How does a small antibody domain hold on to a surface made mostly of loops, where positive and negative charges lie among polar groups and a few hydrophobic side chains? Covering such a site strips water from its charged and polar atoms, and the binder has to offer something in return. The target here is phosphonoacetate hydrolase, and the binder is a nanobody. All structures and outcomes are computed rather than measured, so every verdict on binding is a prediction.

The target sequence is: MSTAPACPQCSLDNTYADGALWICADCGFEWSAAEAPANAVVVRDSNGNVLDAGDTVTVIKDLKVKGSSIPLKQGTVIRNIRLVEDDAEHIEGNSDKIKGLVLKTCFLRKA

The starting nanobody, the current lead as we begin, is: DVQLVESGGGLVQPGGSLRLSCAASESLSSLSNMAWYRQGPGEQRELVAVIDDEGIEFYADSVKGRFTISRDNAKNMVYLLMSNLRPEDTAVYYCNRNYRLPWGQGTQVTVSS

Predicted complex (target, then binder):
């Protein structure tokens, strides 16, 4: 029976225990067993990298913004993102020009 | 979990075309973005193309202009039309919803002269 949890960062199951920690052999992420909830919603960028509140992302294509005549240009940096409860597909943040953005993670890359 | 089944791969000469298909077990009209990824020999899985629930598309630079992603919500299908194929496009192709486990078996595309 498998007792190794999936990595919370990359979702691969090539993980092993080291003392009180689990370690992902693929991405190197380390976590305590108490921090690996079985049903946690994991938010990922377009390349599969895990996103957390406070992270910085970049926009990978020009995006239209509802209610704004200014598009969000490819390469725009969004700092200090916020996660959306029970929503793995969006994050919230601000650019220099546009506040209160809700962005699809499939068009973002973790910086 | 949504079941996703990839098909349509095969052996093709450089410059050729293939259409990959991804059959979803539930309605795509209420699902999130869908994407195609590929993994070449000795490489990590990489993003190829994305289509969101509004039909907005993104393509990796290596395939832009040659590949077209589309979705048919009535048939619960996502497609990847690949044209002008090159040897470096050789890979197992997977469809997935933003890296959610489990991955499907994928479909092998081999471009060889």
């Amino acid at each position: 029976m498998s007792t190794a949890p999936a990595c919370p960062q990359c979702s691969l199951d090539n993980t092993y225990a080291d003392g009180a920690l689990w370690i992902c052999a693929d991405c190197g992420f380390e976590w305590s067993a108490a921090e690996a909830p079985a049903n946690a919603v994991v938010v990922r960028d377009s390349n599969g990298n895990v996103l957390d509140a406070g992270d910085t992302v970049t926009v990978i294509k020009d995006l239209k913004v509802k209610g704004s005549s200014i598009p969000l240009k490819q390469g725009t940096v969004i700092r200090n993102i916020r996660l959306v409860e029970d929503d793995a597909e969006h994050i919230e943040g601000n650019s220099d020009k546009i506040k209160g953005l809700v962005l699809k993670t499939c068009f973002l890359r973790k910086a | 979990d949504v079941q996703l089944v990839e098909s349509g791969g095969g052996l093709v000469q450089p410059g050729g075309s293939l259409r990959l298909s991804c059959a979803a077990s539930e309605s795509l009209s209420s699902l999130s973005n869908m994407a195609w990824y590929r993994q070449g020999p000795g490489e990590q899985r990489e993003l190829v193309a994305v289509i969101d629930d509004e039909g907005i598309e993104f393509y990796a630079d290596s395939v832009k202009g040659r590949f077209t992603i589309s979705r048919d919500n009535a048939k619960n299908m996502v497609y990847l039309l690949m044209s002008n194929l090159r040897p470096e496009d050789t890979a197992v192709y997977y469809c997935n919803r933003n890296y959610r486990l489990p991955w499907g078996q994928g479909t092998q595309v081999t471009v060889s002269s």

Residues are numbered sequentially along each chain, not by an antibody scheme.

## Trial 1: position 54

How does replacing the binder's Glu54 with Asp affect the bound state? Its predicted stability is essentially unaltered. Both acids, in CDR2, form a salt bridge with the target's Lys104, so the shorter one evidently still reaches. The binder's Arg100 also pairs with the target's Glu89, without clear benefit. Glu54 stays.

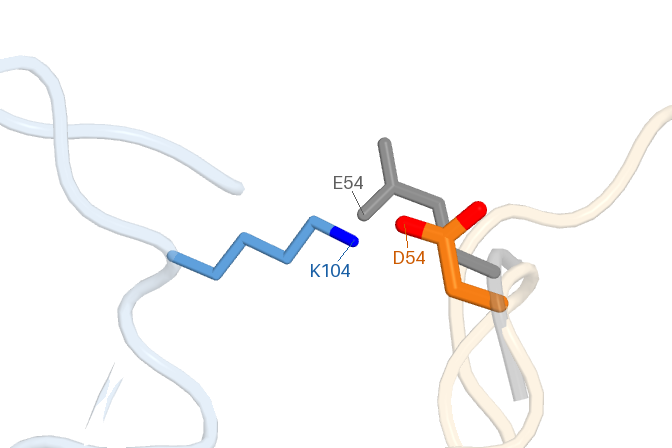
Glu54 to Asp beside Lys104, with the old side chain gray, the new one orange and target residues blue. Dashes in these pictures mark polar contacts in a single prediction; the text goes by what most predictions agree on, which may be fewer bonds.

## Trial 2: positions 53 and 99

What is the expected effect of Asp53 to Trp together with Tyr99 to His? They are expected to diminish binding greatly. In the lead, Asp53 pairs with the target's Lys104, while Tyr99 in CDR3 rests against the target's Arg44, Asn47 and Gly48 and hydrogen-bonds to the Asn47 backbone. The variant has no reliable bound model. Losing the acid or shrinking the ring could be responsible, and we keep neither replacement.

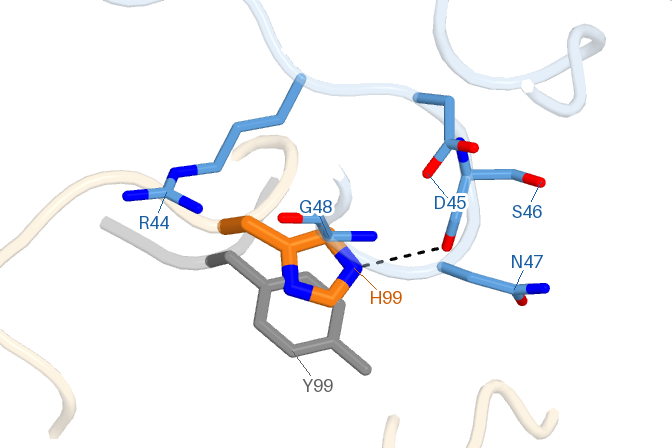
Tyr99 to His, with target residues Arg44 through Gly48.

## Trial 3: positions 98 and 101

Suppose the current lead acquires Asn98 to Asp and Leu101 to Tyr: which way does binding move? Probably nowhere; the prediction is about flat. Asn98 only grazes the target, whereas Asp puts a negative charge near the target's Glu89. Neither residue at 101 makes lasting contact. The nanobody shifts, losing Tyr99's hydrogen bond but gaining others, from its Tyr37 and Arg100 to the target's backbone. Gains and losses may cancel, and the lead stands.

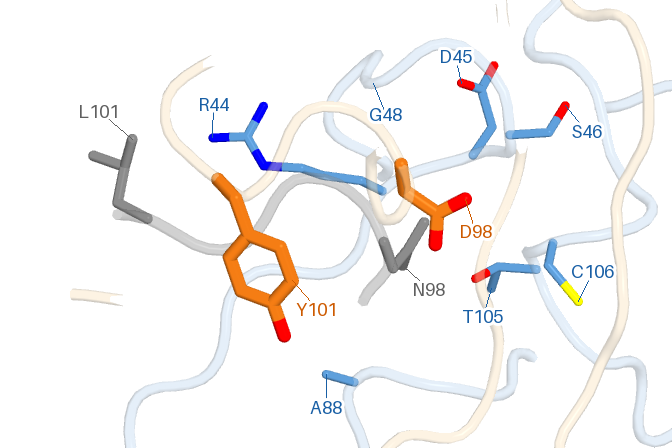
Asn98 to Asp and Leu101 to Tyr, with target residues including Arg44, Asp45 and Thr105.

## Trial 4: position 99

Does the Tyr99 to Arg variant gain or lose affinity? It is predicted to lose a great deal. No dependable pose emerges, so we cannot inspect new contacts. The tyrosine lies against the target's Arg44, however, and a second positive charge there would plausibly be repelled. Tyr99 remains.

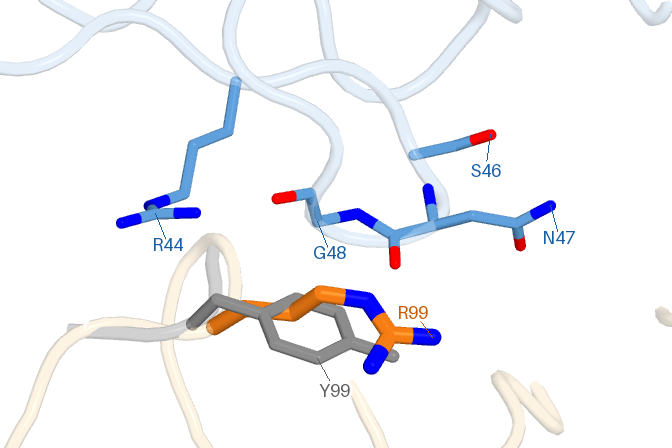
Tyr99 to Arg, laid onto the lead's pose near target Arg44, Asn47 and Gly48.

## Trial 5: positions 32 and 33

Is the interaction likely to be reinforced by Ser32 to Ile with Asn33 to Asp? No, it is predicted to be undermined. In CDR1, Ser32 hydrogen-bonds to the target's Glu89, and Asn33 touches its Cys106. The variant cannot be placed with confidence. Ile lacks the hydroxyl, and Asp may bring an unwelcome charge toward Glu89, but the effects cannot be separated. Both are dropped.

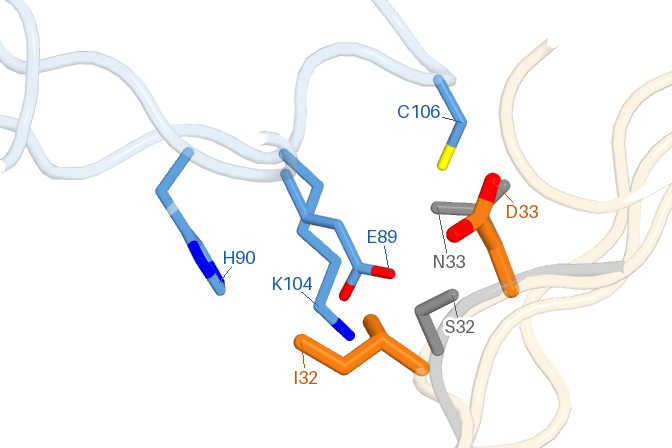
Ser32 to Ile and Asn33 to Asp, laid onto the lead's pose near target Glu89 and Cys106.

## Trial 6: positions 52 and 99

What do Asp52 to Glu and Tyr99 to Arg do to the bound state? The modelled complex is strongly destabilised. Asp52 forms a salt bridge with the target's Lys104 and sits against Phe107, but the variant's pose is too uncertain to show whether Glu does likewise. Since Arg99 alone already causes a large predicted loss, we learn little about Glu52. Neither is kept.

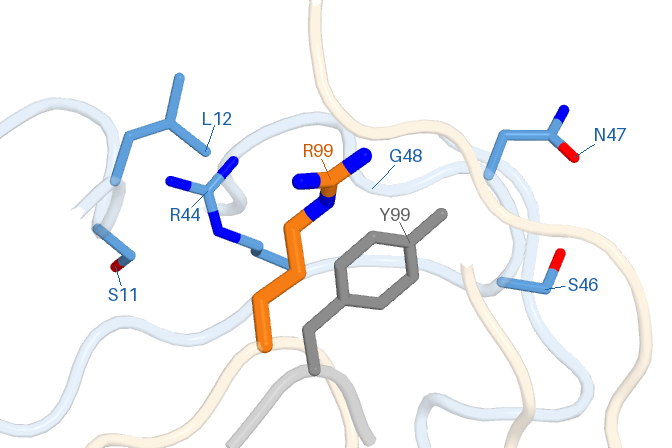
Tyr99 to Arg, with target residues including Arg44, Asn47 and Gly48.

## Trial 7: positions 52 and 56

What should we expect from Asp52 to Trp combined with Ile56 to Ser? Predicted binding is much diminished, with no trustworthy pose. Trp puts a bulky, uncharged ring where the acid meets the target's Lys104. Ser removes much of the hydrocarbon that Ile56 lays against the target's Lys61 and Phe107. Either could be costly, and the lead is unchanged.

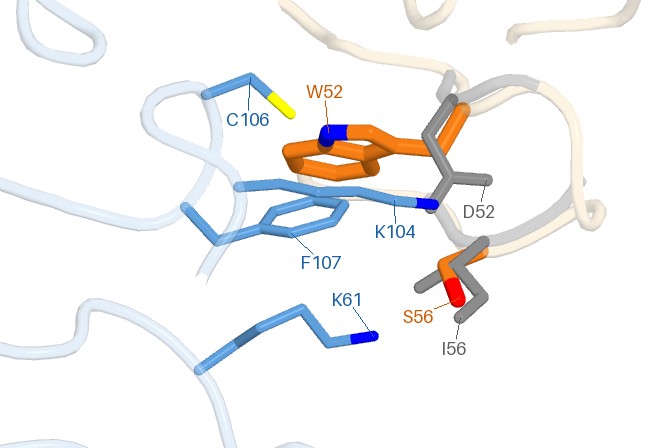
Asp52 to Trp and Ile56 to Ser, laid onto the lead's pose near target Lys61, Lys104 and Phe107.

## Trial 8: position 58

If the current lead takes on Phe58 to Tyr, where does binding go? It is predicted to stay about level. Both rings cover the target's Ile60, Lys61 and Phe107. The ring seems to do the work, with the added hydroxyl merely tolerated, so Phe58 stays.

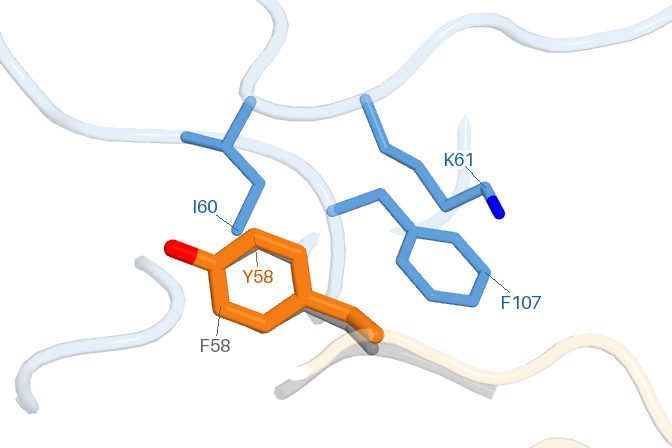
Phe58 to Tyr, with target Ile60, Lys61 and Phe107.

## Trial 9: positions 33 and 52

Is affinity gained or lost with Asn33 to Val and Asp52 to Trp? The prediction is a heavy loss, without a credible bound arrangement. Val puts a branched side chain where Asn meets the target's Cys106, and Trp again removes an acid from Lys104. Trp52 recurs from trial 7, which makes it a suspect without clearing Val33. We discard both.

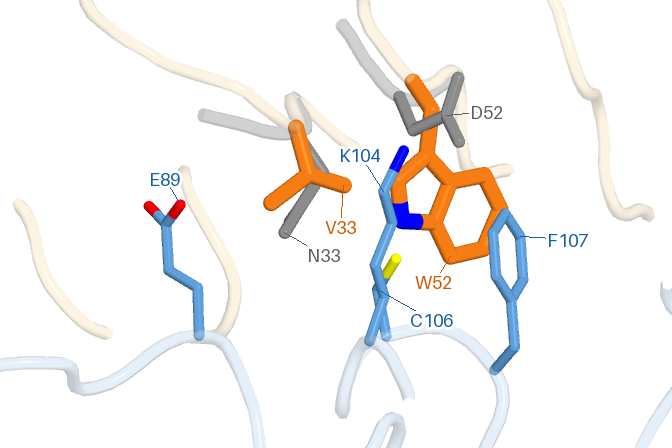
Asn33 to Val and Asp52 to Trp, laid onto the lead's pose near target Lys104, Cys106 and Phe107.

## Trial 10: positions 56 and 99

Are Ile56 to Val and Tyr99 to Gly likely to reinforce the interaction? Yes, it is predicted to be stronger, and this variant becomes the current lead. Val keeps Ile's contacts with the target's Lys61 and Phe107. Gly gives up the tyrosine's packing and hydrogen bond, only brushing Arg44 and Gly48.

Elsewhere, the binder's Tyr37 now hydrogen-bonds to the backbone of the target's Ser46, Val50 reaches Phe107, and Asn98 hydrogen-bonds to Thr105. Less bulk may let the nanobody settle closer, though neither replacement can claim the credit alone.

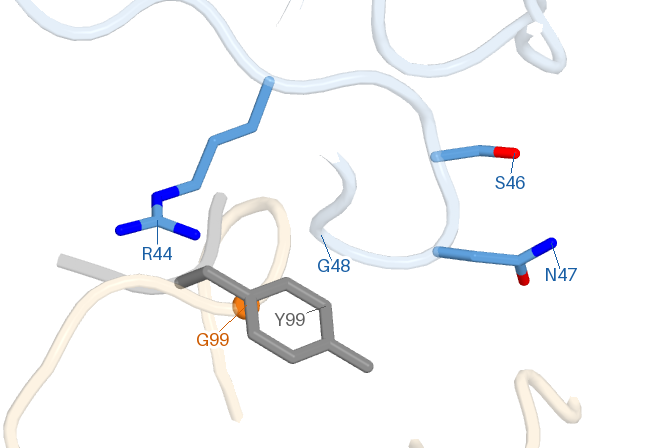
Tyr99 to Gly, with target Arg44, Ser46, Asn47 and Gly48.

## Trial 11: positions 52 and 57

How does the bound state respond to Asp52 to Ile plus Glu57 to Gln? It is predicted to be severely destabilised, and no convincing pose is found. Glu57 has only marginal contact with the target's Lys61, whereas Asp52 has its salt bridge to Lys104. Losing that bridge is the likelier cause, although both replacements remove negative charge near a lysine. Neither goes forward.

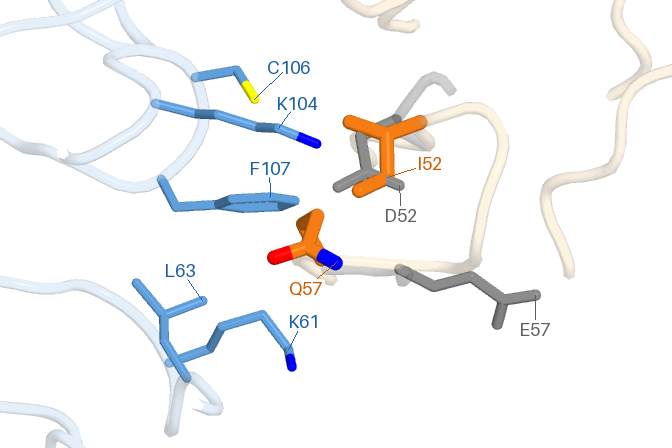
Asp52 to Ile and Glu57 to Gln, laid onto the lead's pose near target Lys61, Lys104 and Phe107.

## Trial 12: positions 58 and 99

What effect is expected from Phe58 to Met with Gly99 to Lys? Binding is expected to fall sharply. Met still touches the target's Ile60, Lys61 and Phe107, and Lys adds packing against Asn47 and Gly48 and a hydrogen bond to Asn47. These contacts do not explain the loss. Met may cover the patch less well than a flat ring, or Lys, like Arg earlier, may sit badly near Arg44. The lead holds.

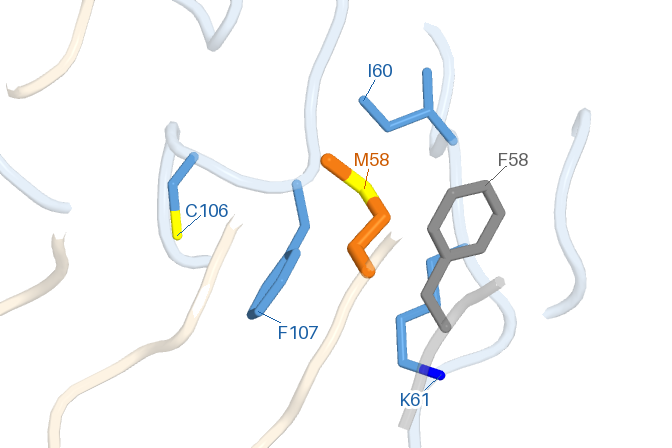
Phe58 to Met, with target Ile60, Lys61, Cys106 and Phe107.

## Trial 13: position 98

Were the current lead to acquire Asn98 to Arg, which way would binding move? Steeply downward, by prediction. Asn98 now hydrogen-bonds to the target's Thr105 and the Arg44 backbone, and touches Cys106. Arg retains all this and adds more, including a salt bridge with Glu89. The contacts alone would mislead us; perhaps fitting a long, charged side chain here costs more than it returns. Asn98 stays.

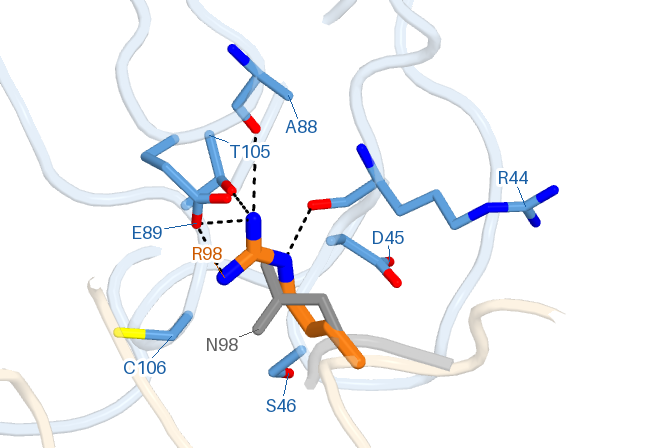
Asn98 to Arg, with target residues including Arg44, Glu89, Thr105 and Cys106.

## Trial 14: position 32

Does Ser32 to Tyr gain or lose affinity? Neither, as far as the prediction can tell. The serine's hydrogen bond to the target's Glu89 gives way to packing by the ring, while the binder's Asn33 picks up a hydrogen bond to that glutamate. The exchange looks even, and the lead keeps its serine.

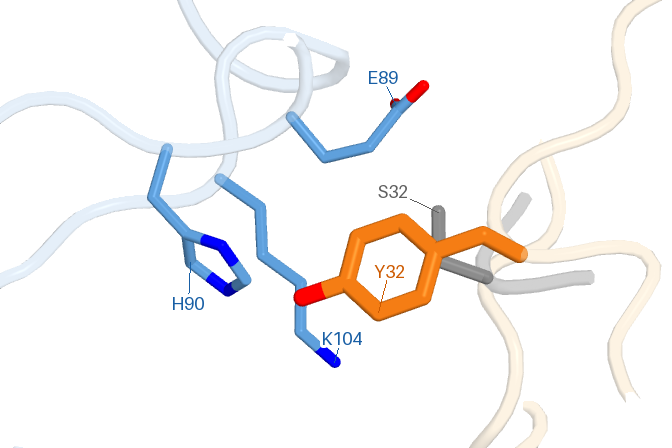
Ser32 to Tyr, with target Glu89, His90 and Lys104.

## Trial 15: positions 32 and 99

Is the interaction likely to be reinforced by Ser32 to Val and Gly99 to Met? Yes, predicted binding improves, and both enter the current lead. Val trades the hydrogen bond for packing against the target's Glu89 and Lys104, whose side chains have hydrocarbon stems. Met lies along Asn47 and Gly48, as Lys did, but brings no charge toward Arg44. The binder's Asn98 also swaps its Cys106 contact for a hydrogen bond to the Asp45 backbone. Either replacement, or both, may supply the gain.

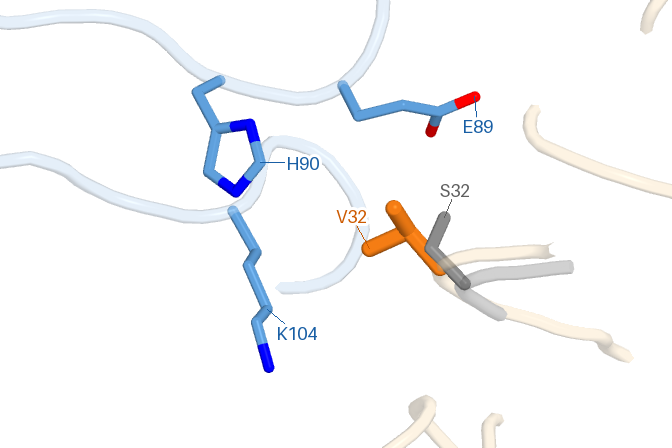
Ser32 to Val, with target Glu89, His90 and Lys104.

## Trial 16: position 98

What is the impact of Asn98 to Gly on the bound state? It is predicted to be greatly destabilised. Asn98 hydrogen-bonds to the target's Thr105 and to the backbone of Arg44 and Asp45; Gly loses these bonds and scarcely reaches Arg44. This single replacement suggests that the amide has become an anchor, and it is retained.

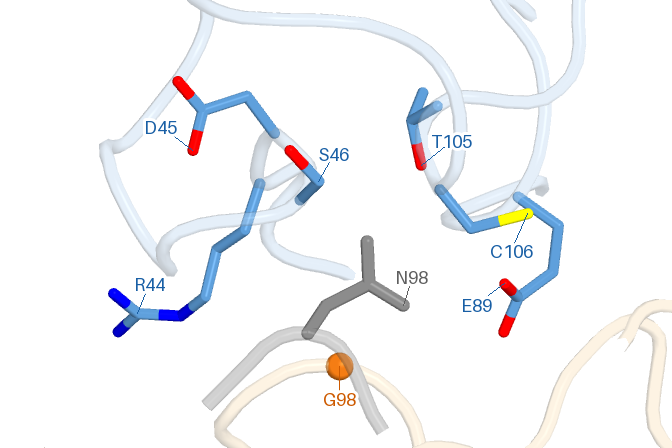
Asn98 to Gly, with target residues including Arg44, Asp45 and Thr105.

## Trial 17: position 33

What is the expected effect of Asn33 to Gly? It is expected to enhance binding, and the variant becomes the current lead. Asn rests on the target's Cys106, while Gly only skims Cys106 and Glu89. Meanwhile the binder's Asn98 gains packing against Asp45 and a hydrogen bond to the Thr105 backbone. Removing a side chain may give that anchor room to seat more fully.

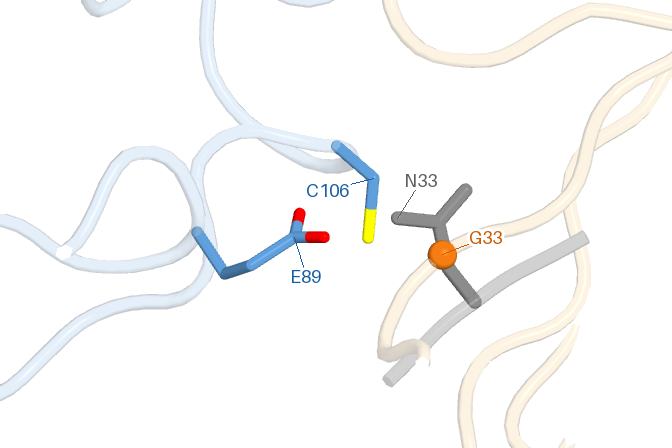
Asn33 to Gly, with target Glu89 and Cys106.

## Trial 18: positions 58 and 98

If the current lead receives Phe58 to Ile and Asn98 to Asp, where does binding head? Far downward in the prediction, with no reliable pose. Ile removes the ring covering the target's Ile60, Lys61 and Phe107, and Asp cannot donate side-chain hydrogen bonds as Asn does. Asp98 was tolerated in trial 3, but that lead made little use of Asn98. Either replacement could be at fault, and neither is kept.

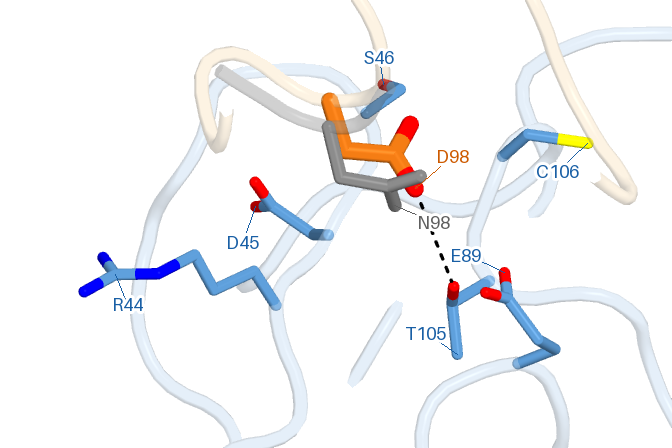
Asn98 to Asp, with target residues including Arg44, Asp45, Glu89 and Thr105.

## Trial 19: positions 31 and 52

Does the variant with Leu31 to Pro and Asp52 to Glu gain or lose affinity? It is predicted to lose heavily. Neither residue at 31 steadily touches the target, and Glu keeps the Lys104 salt bridge and Phe107 contact. Yet the binder's Asn98 loses its hydrogen bonds to the backbone of Asp45 and Thr105. The longer acid may displace the nanobody, or proline may reshape CDR1. The lead stands.

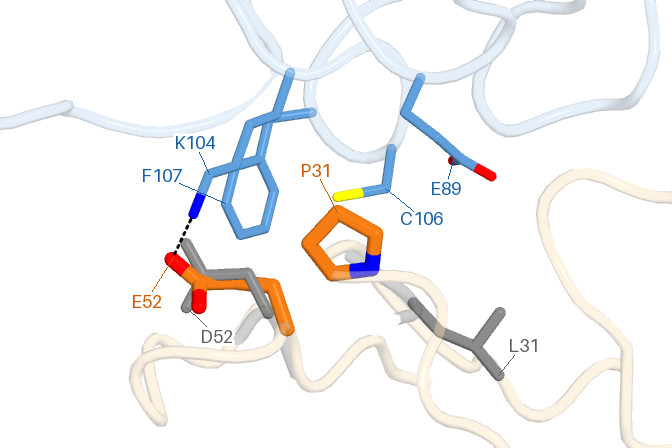
Leu31 to Pro and Asp52 to Glu, with target Glu89, Lys104, Cys106 and Phe107.

## What this target wants

The best design overall comes from trial 17 and carries Ser32 to Val, Asn33 to Gly, Ile56 to Val and Tyr99 to Met. It is predicted to bind far better than the start, with a confidently modelled interface.

Its sequence is: DVQLVESGGGLVQPGGSLRLSCAASESLSSLVGMAWYRQGPGEQRELVAVIDDEGVEFYADSVKGRFTISRDNAKNMVYLLMSNLRPEDTAVYYCNRNMRLPWGQGTQVTVSS

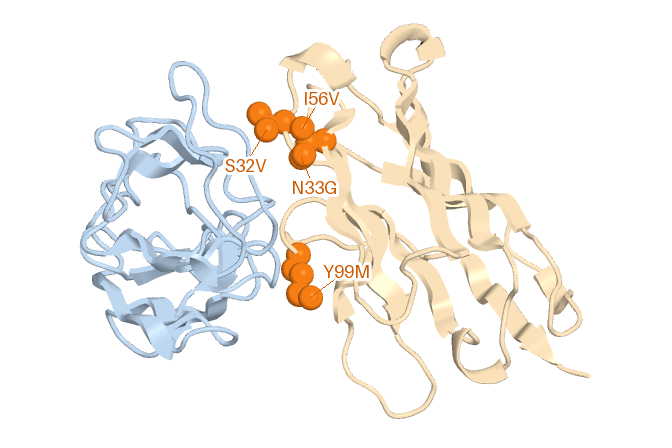
The final complex, with the target pale blue, the binder pale orange and side chains that differ from the start as orange spheres.

The predictions favor acids at binder positions 52 to 54 around the target's Lys104. Position 54 accepts Asp or Glu, while every variant replacing Asp52 fares badly, though each carries a second replacement. Beside them, the target's Ile60, Lys61 and Phe107 suit an aromatic ring at 58, supported by the valines at 50 and 56.

In CDR3, the favored anchor is Asn98, a compact, neutral amide that bonds to Thr105 and the target's backbone. The binder's Arg97 and Arg100 pair with Glu89, and framework Tyr37 bonds to the Ser46 backbone, although none of these is varied. The best predicted combination also has Val at 32, Gly at 33 and uncharged Met at 99.

The predictions argue against positive charge at 99 near the target's Arg44, against Arg or Gly at 98, and, less certainly, against giving up the ring at 58. They favor side chains that leave room for the anchoring contacts, even at the price of contacts of their own.